The target is a HEPN domain-containing protein from a Poribacteria bacterium. Its binding site is a mostly helical surface where a hydrophobic patch lies among polar and charged side chains.

Target sequence: MMLTWQQWMNKSQASMTAARNSLMAEDLAAAVSRAYFAAFQAVTGILIKRGDKPNPATGNWGHTGTQNQFTVLIRQIRSKQRRLRQARQHFRNLYLARPYADYGDDSIFTTNTVEQLVRQAGQVVSLMQRLIEDGDI

Starting minibinder, 64 residues: MKLTKKQKAGYLIFLAAQAADKSRSELRAILRAMLMKKARETGDSTEEEVDELVDALMKELTGD

Structure prediction before any mutation:
């Protein structure tokens, strides 16, 4: 069953809460993983709200596909360009970090690094919500 | 200079955390300084080889 864009945005908020809770508990790998999912889910929601058709087997574009689709999307939005380019870089930062979080190898993560990544995820999610609220999507 | 996948990830994740308020050229300079320091400590890379690695990692960071 395909999720609605609202369901994807709701998942994103839950993932942000989980990321912040994991960071507070000093579970750095979990915090990065949940931060990535928050951004991924918010971007997926935006793509679906625009009317784009995801892979019907999964209901999304996958990790790399979502990166590519977001890059295409932001070129088509006439407002908020500086923040959208920043969000693209933030989403890519999380995408690059995700594999190392998923394998449980915490040695490359520090608390300060993960605090910044969680903050970057929050900025991506907030901007996606703002696009919806302002009618840019 | 040959970096392992983990070493590359470490540099990329550190730079990603700095990216919030730094330009691409500032991030490149930070990365270059770290890799030049490593090259001097190991003695195993020329300045040109460092610059090639810097360019490759910056390309991976930005996705260009």
């Amino acid at each position: 069953m395909m999720l609605t864009w609202q369901q994807w945005m709701n998942k994103s908020q839950a993932s942000m809460t989980a990321a912040r809770n994991s960071l507070m508990a000093e579970d750095l790998a979990a915090a990065v993983s949940r931060a990535y999912f928050a951004a991924f889910q918010a971007v997926t929601g935006i793509l679906i709200k625009r009317g784009d058709k995801p892979n019907p087997a999964t209901g999304n574009w996958g990790h790399t596909g979502t990166q590519n689709q977001f890059t295409v999307l932001i070129r088509q939005i006439r407002s908020k360009q500086r923040r959208l380019r920043q969000a693209r870089q933030h989403f890519r930062n999380l995408y690059l970090a995700r594999p190392y979080a998923d394998y449980g190898d915490d040695s490359i993560f520090t608390t300060n690094t993960v605090e910044q990544l969680v903050r970057q995820a929050g900025q991506v999610v907030s901007l996606m919500q703002r696009l919806i609220e302002d009618g840019d999507i | 200079m040959k970096l392992t996948k983990k070493q590359k990830a470490g540099y990329l994740i550190f730079l990603a955390a700095q990216a919030a308020d730094k330009s691409r050229s500032e991030l490149r300079a930070i990365l270059r300084a770290m890799l030049m320091k490593k090259a001097r400590e190991t003695g195993d890379s020329t300045e040109e080889e460092v610059d090639e690695l810097v360019d490759a990692l910056m390309k991976e960071l930005t996705g260009d």

All structures and mutation effects described here come from computation, and none from experiment.

At the start, binder helix 1 lays I13 against target A97 and F109, A9 against Y100, and A17 against T113 and Q116. Binder K6 forms a salt bridge with target D105, and A16 makes backbone hydrogen bonds with target N93 and Q120. In helix 3, binder E60, L61 and T62 make backbone hydrogen bonds with the target's R88, Q89 and R92 cluster. Every mutation is in the binder, and each trial is compared with the parent sequence, the best design so far.

Trial 1 introduces G10A+A17G, and the modelled interaction gets stronger. Position 10 only grazes target I108 with either residue. G17 gives up close packing with target T113 and Q116, and binder A16 loses its bond to target N93. Less bulk at 17 may let the helix settle, while alanine at 10 may stabilize it, but the effects cannot be separated. Both mutations are carried forward.

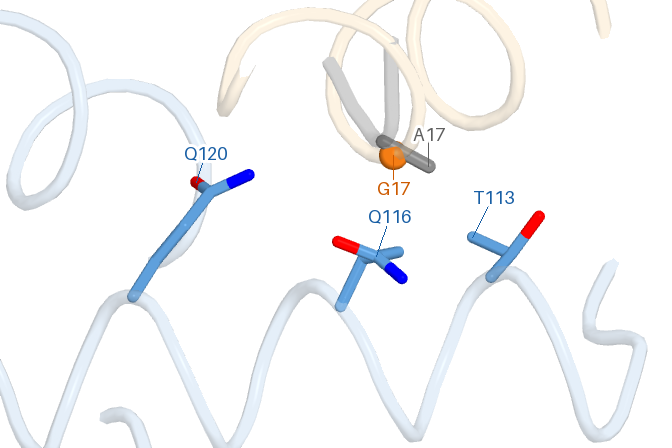
A17G near target T113, Q116 and Q120, with the old side chain gray, the new one orange and target residues blue. Dashes in these pictures mark polar contacts in a single prediction; the discussion ignores those that don't recur across predictions.

With A10L+I13F in trial 2, the modelled interface deteriorates sharply. A10 lies beside target I108 and I13 nestles against A97, I108 and F109, whereas the variant cannot be placed reliably. The patch may lack room for this much extra bulk, and the parent sequence stays.

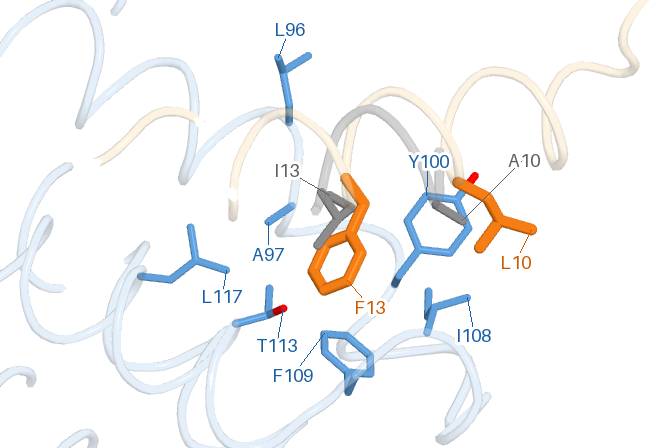
I13F and A10L with target residues including A97, I108 and F109.

Trial 3 tests F14W, which weakens the modelled interaction. Phenylalanine has no persistent target contact, and the larger tryptophan merely brushes target T113. These contacts do not explain the loss, and F14 is retained.

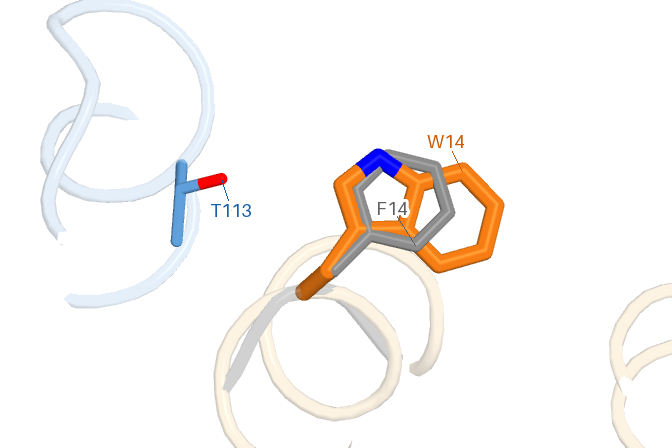
F14W beside target T113.

In trial 4, L61K makes the modelled interface deteriorate. The backbone bonds with target Q89 and R92 survive, and binder R24 no longer sits close to target R88. A positive lysine may be unwelcome near target R92, so the likely cost lies in the side chain. Leucine stays.

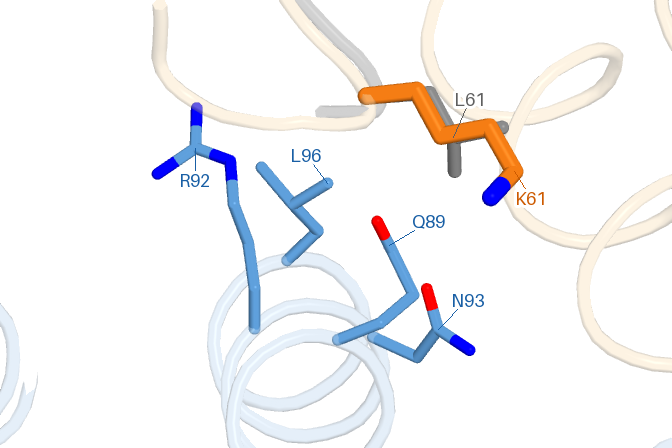
L61K with target Q89, R92, N93 and L96.

Trial 5 combines A9Y+E60Y, and the modelled interaction gets weaker. Y9 still rests against target Y100, while Y60 keeps the backbone bond with target R92 and adds packing against L96. Crowding at 9 or the lost negative charge at 60 could outweigh that addition. Neither mutation is kept.

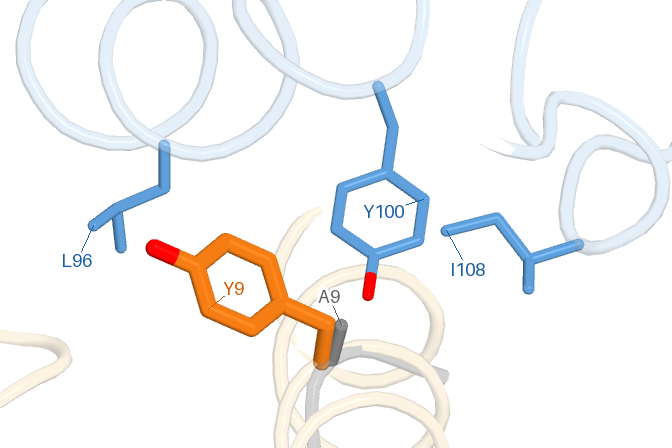
A9Y with target L96, Y100 and I108.

K5E, in trial 6, leaves the modelled interface essentially unchanged. Either residue only skims target Y100, suggesting a peripheral position. A salt bridge appears between binder E60 and target R92 without an overall gain, and the parent sequence keeps K5.

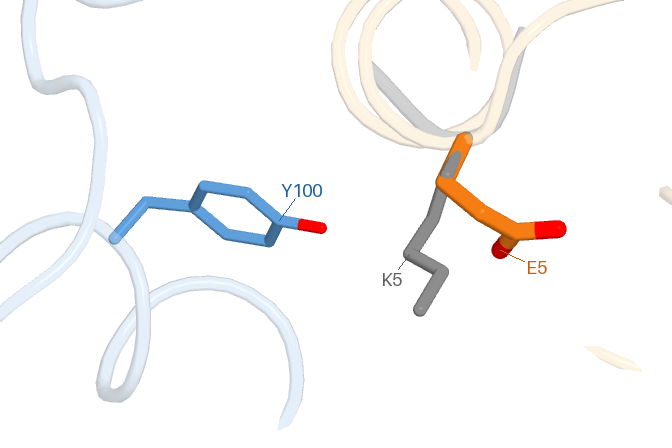
K5E beside target Y100.

Trial 7 brings K5Y+A20K+E60F+G63R, and the modelled interaction becomes much weaker. No dependable binding arrangement emerges. The mutations put a long lysine where A20 sits near target H90 and Q120, and they remove an acid and add a base near target R92. Crowding and repulsion are plausible causes, and the set is discarded.

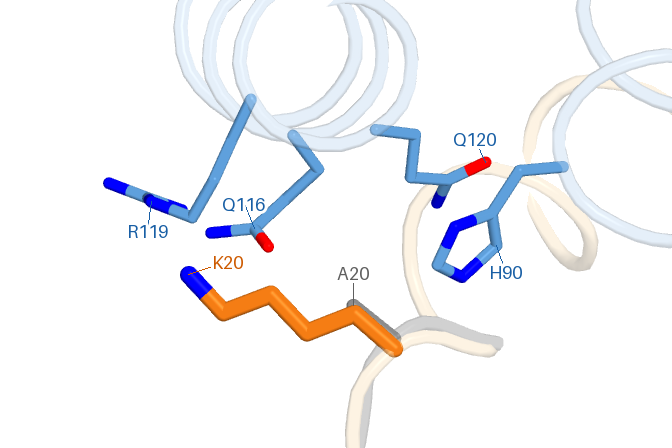
A20K, with the variant laid onto the earlier design's pose, near target H90, Q116, R119 and Q120.

With A19S+A20G+R24K+L53M in trial 8, the modelled interface improves. The S19 hydroxyl turns a glancing contact with target N93 into a hydrogen bond, and binder A16 regains its backbone bond to that residue. G20 stays lightly in touch with the target, K24 lacks the close approach of R24 to the like-charged target R88, and position 53 has no lasting contact before or after. Better hydrogen bonding and less repulsion may both contribute. All four mutations enter the parent sequence.

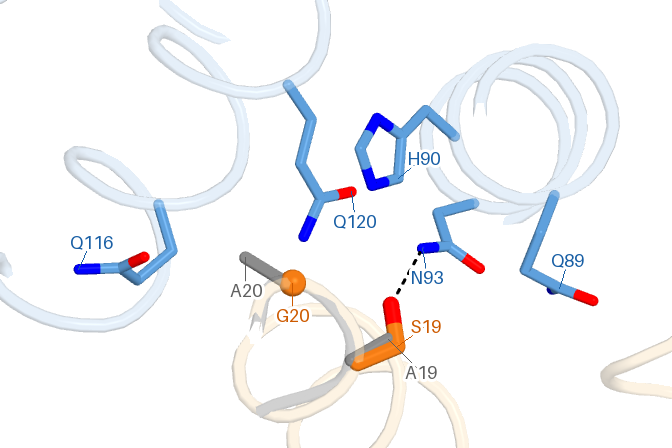
A20G and A19S with target Q89, H90, N93, Q116 and Q120.

Trial 9 tests K5I+K6A, and the modelled interaction weakens. Position 5 still only grazes target Y100, but A6 loses the lysine's salt bridge with target D105 and its packing against I108. That loss is the likelier cause, although it is not tested alone. Both lysines stay.

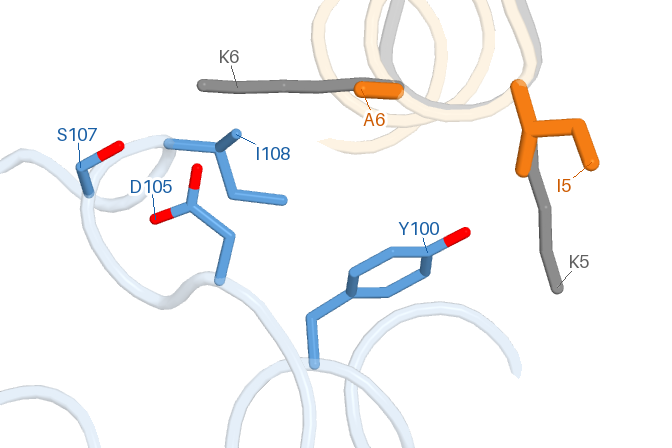
K6A and K5I with target Y100, D105, S107 and I108.

E60L+L61Y follows in trial 10, and the modelled interface deteriorates. Both positions keep their backbone bonds, and Y61 gains packing against target Q89, but position 60 loses its charge and its packing against target L96. Binder S19 gains a hydrogen bond to target Q120, while A16 loses its bond to target N93. The gains apparently fail to cover the losses, and the pair is dropped.

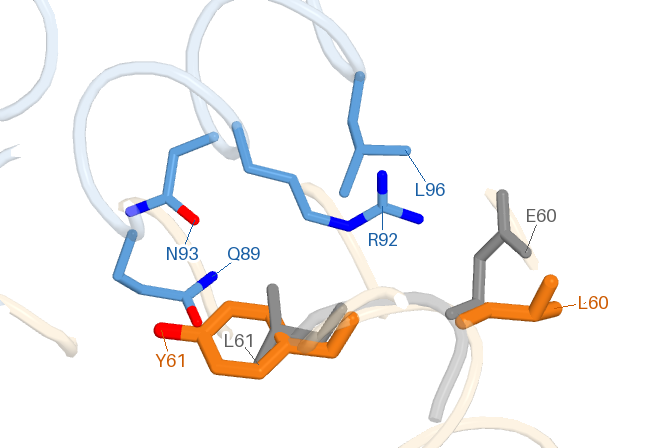
L61Y and E60L with target Q89, R92, N93 and L96.

Trial 11 introduces G63E, which makes the modelled interaction far weaker. Glycine hardly reaches target R92, whereas glutamate lies against it and forms a salt bridge, so the contacts do not explain the result. Perhaps this terminal loop needs glycine's flexibility. G63 remains.

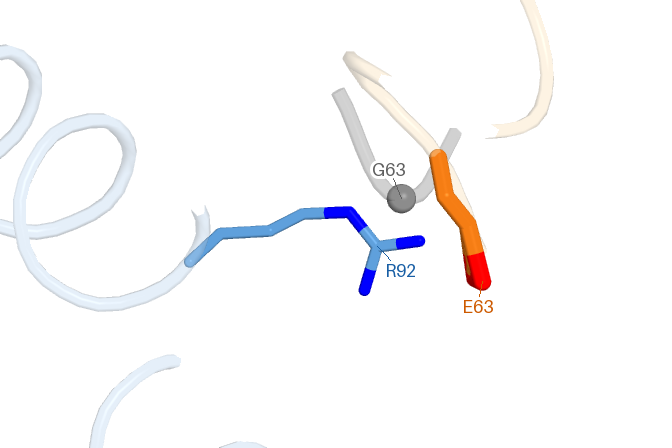
G63E beside target R92.

In trial 12, A16G strengthens the modelled interaction. Removing the methyl group sacrifices packing against target N93 but preserves the backbone bonds with N93 and Q120, and binder K6 gains packing against target D105. Glycine may allow helix 1 to seat more closely. The mutation joins the parent sequence.

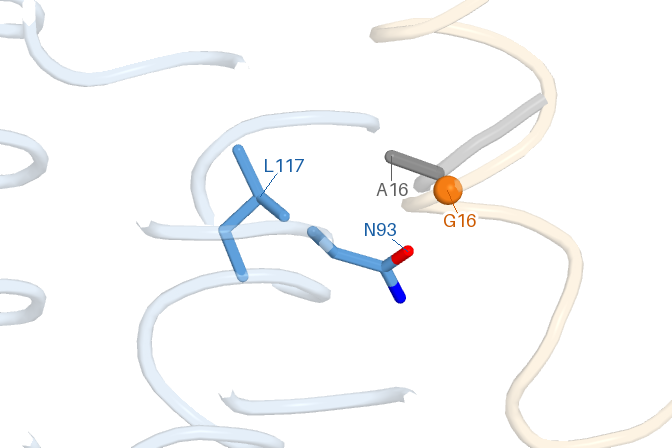
A16G with target N93 and L117.

Trial 13 combines I13F+Q18N+E60R+L61A, and the modelled interface deteriorates severely. The binder shifts: F13 leaves the hydrophobic patch, N18 and A61 have no stable contacts, and R60 loses the glutamate's backbone bond and salt bridge with target R92. Binder K6 also lets go of target D105, and G16 loses its bond to target N93. A poorly fitting ring at 13 and charge reversal at 60 are reasonable suspects. The parent sequence stands.

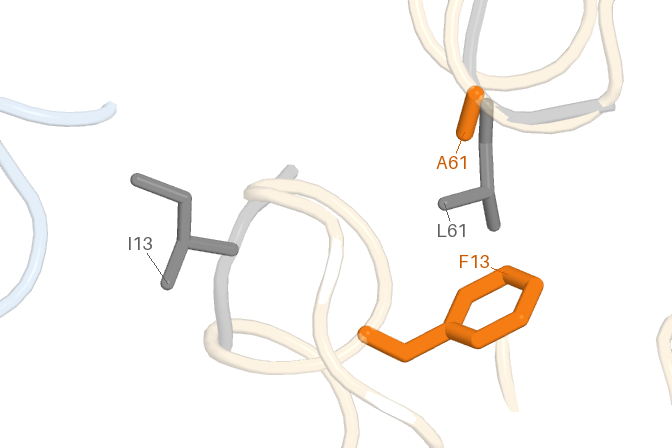
I13F and L61A, with the old binder laid onto the new pose.

With A10G+G16A+E60D+L61E in trial 14, the modelled interaction gets much weaker. The variant has no trustworthy placement. It removes the methyl that A10 by now presses against target I108, reverses the favorable A16G, and alters both helix 3 residues bonded to target R92. Their individual costs here are unknown, and none of the mutations is kept.

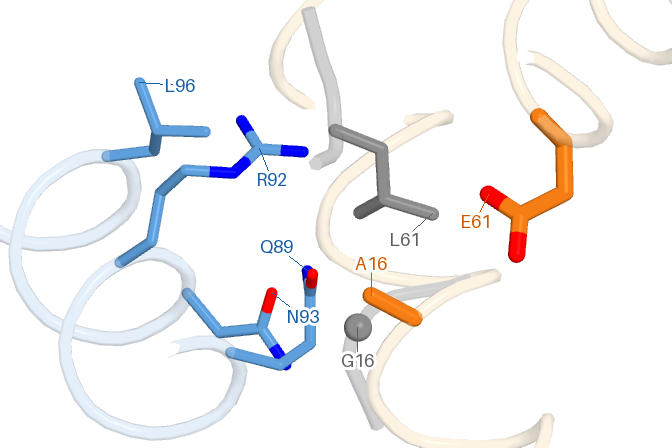
G16A and L61E with target Q89, R92, N93 and L96.

Trial 15 tests D55A, and the modelled interaction holds about level. Neither residue engages the target consistently from this helix 3 position, which probably explains the indifference. D55 stays.

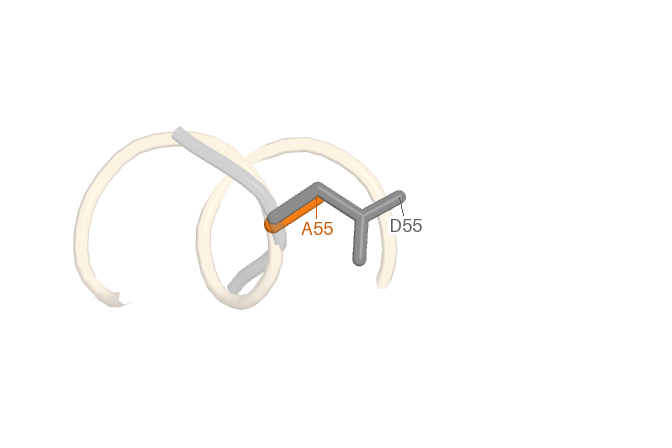
D55A in the binder.

S19L, in trial 16, makes the modelled interface deteriorate greatly. Leucine cannot replace serine's hydrogen bond to target N93 and finds no lasting contact of its own. This spot appears to suit a small polar side chain, and serine is retained.

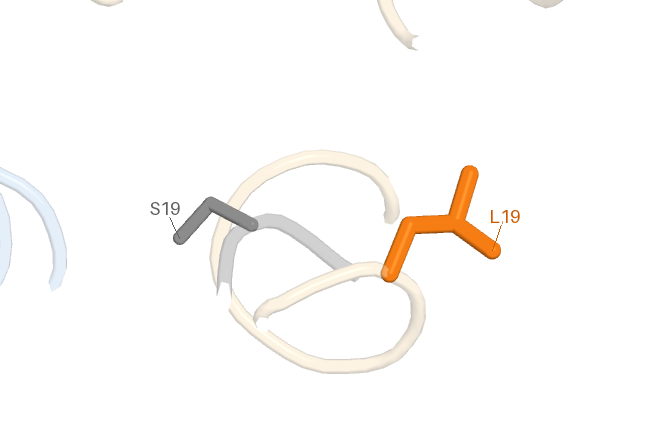
S19L, with the old binder laid onto the new pose.

Trial 17 brings I13T+S19D+E60M+L61A, and the modelled interaction is far weaker. The binder's position becomes uncertain. Threonine offers the hydrophobic patch less nonpolar surface, aspartate replaces the hydroxyl bonded to target N93, and methionine cannot form a salt bridge with target R92. Any of these, or the shorter side chain at 61, could contribute. The set is discarded.

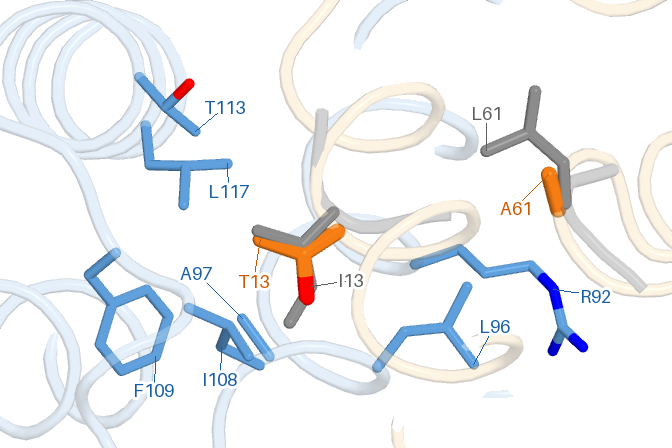
I13T and L61A, with the variant laid onto the earlier design's pose, near target residues including R92, A97, I108 and F109.

The best design is the parent sequence established in trial 12, carrying G10A+A16G+A17G+A19S+A20G+R24K+L53M. Its modelled interaction is much stronger than that of the starting design, and its interface is predicted with confidence.

Final sequence: MKLTKKQKAAYLIFLGGQSGDKSKSELRAILRAMLMKKARETGDSTEEEVDEMVDALMKELTGD

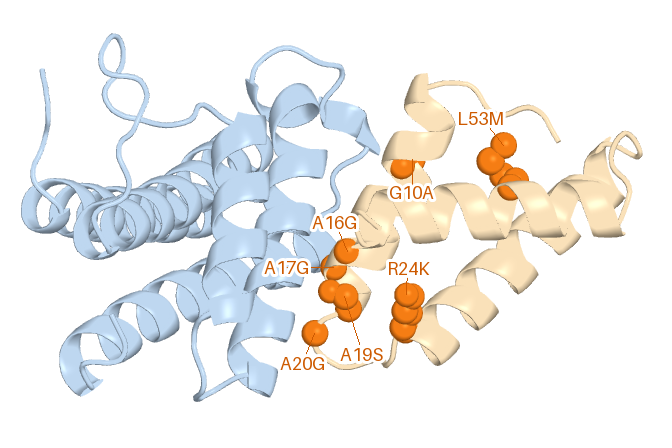
The final complex, with the target pale blue, the binder pale orange and side chains that differ from the start as orange spheres.

Against this target, the predictions favor a helix 1 with compact hydrophobic contacts: isoleucine at 13 against target A97, I108 and F109, and alanines at 9 and 10 against target Y100 and I108. Further along, they favor small residues, with glycine at 16 bonded to target N93 and Q120 and serine at 19 bonded to N93. Glycines at 17 and 20 fit this pattern, though they appear only in combined mutations. Complementary charges complete the interface, with binder K6 facing target D105 and binder E60 facing target R92, while binder L61 and T62 maintain backbone bonds and position 63 remains glycine.

The predictions argue against extra bulk on the contact face of helix 1, positive charge near target R92, and removal of the partners of target D105 and N93. They also caution against choosing a side chain just because it adds a contact, since several variants gain one and still have a weaker modelled interaction.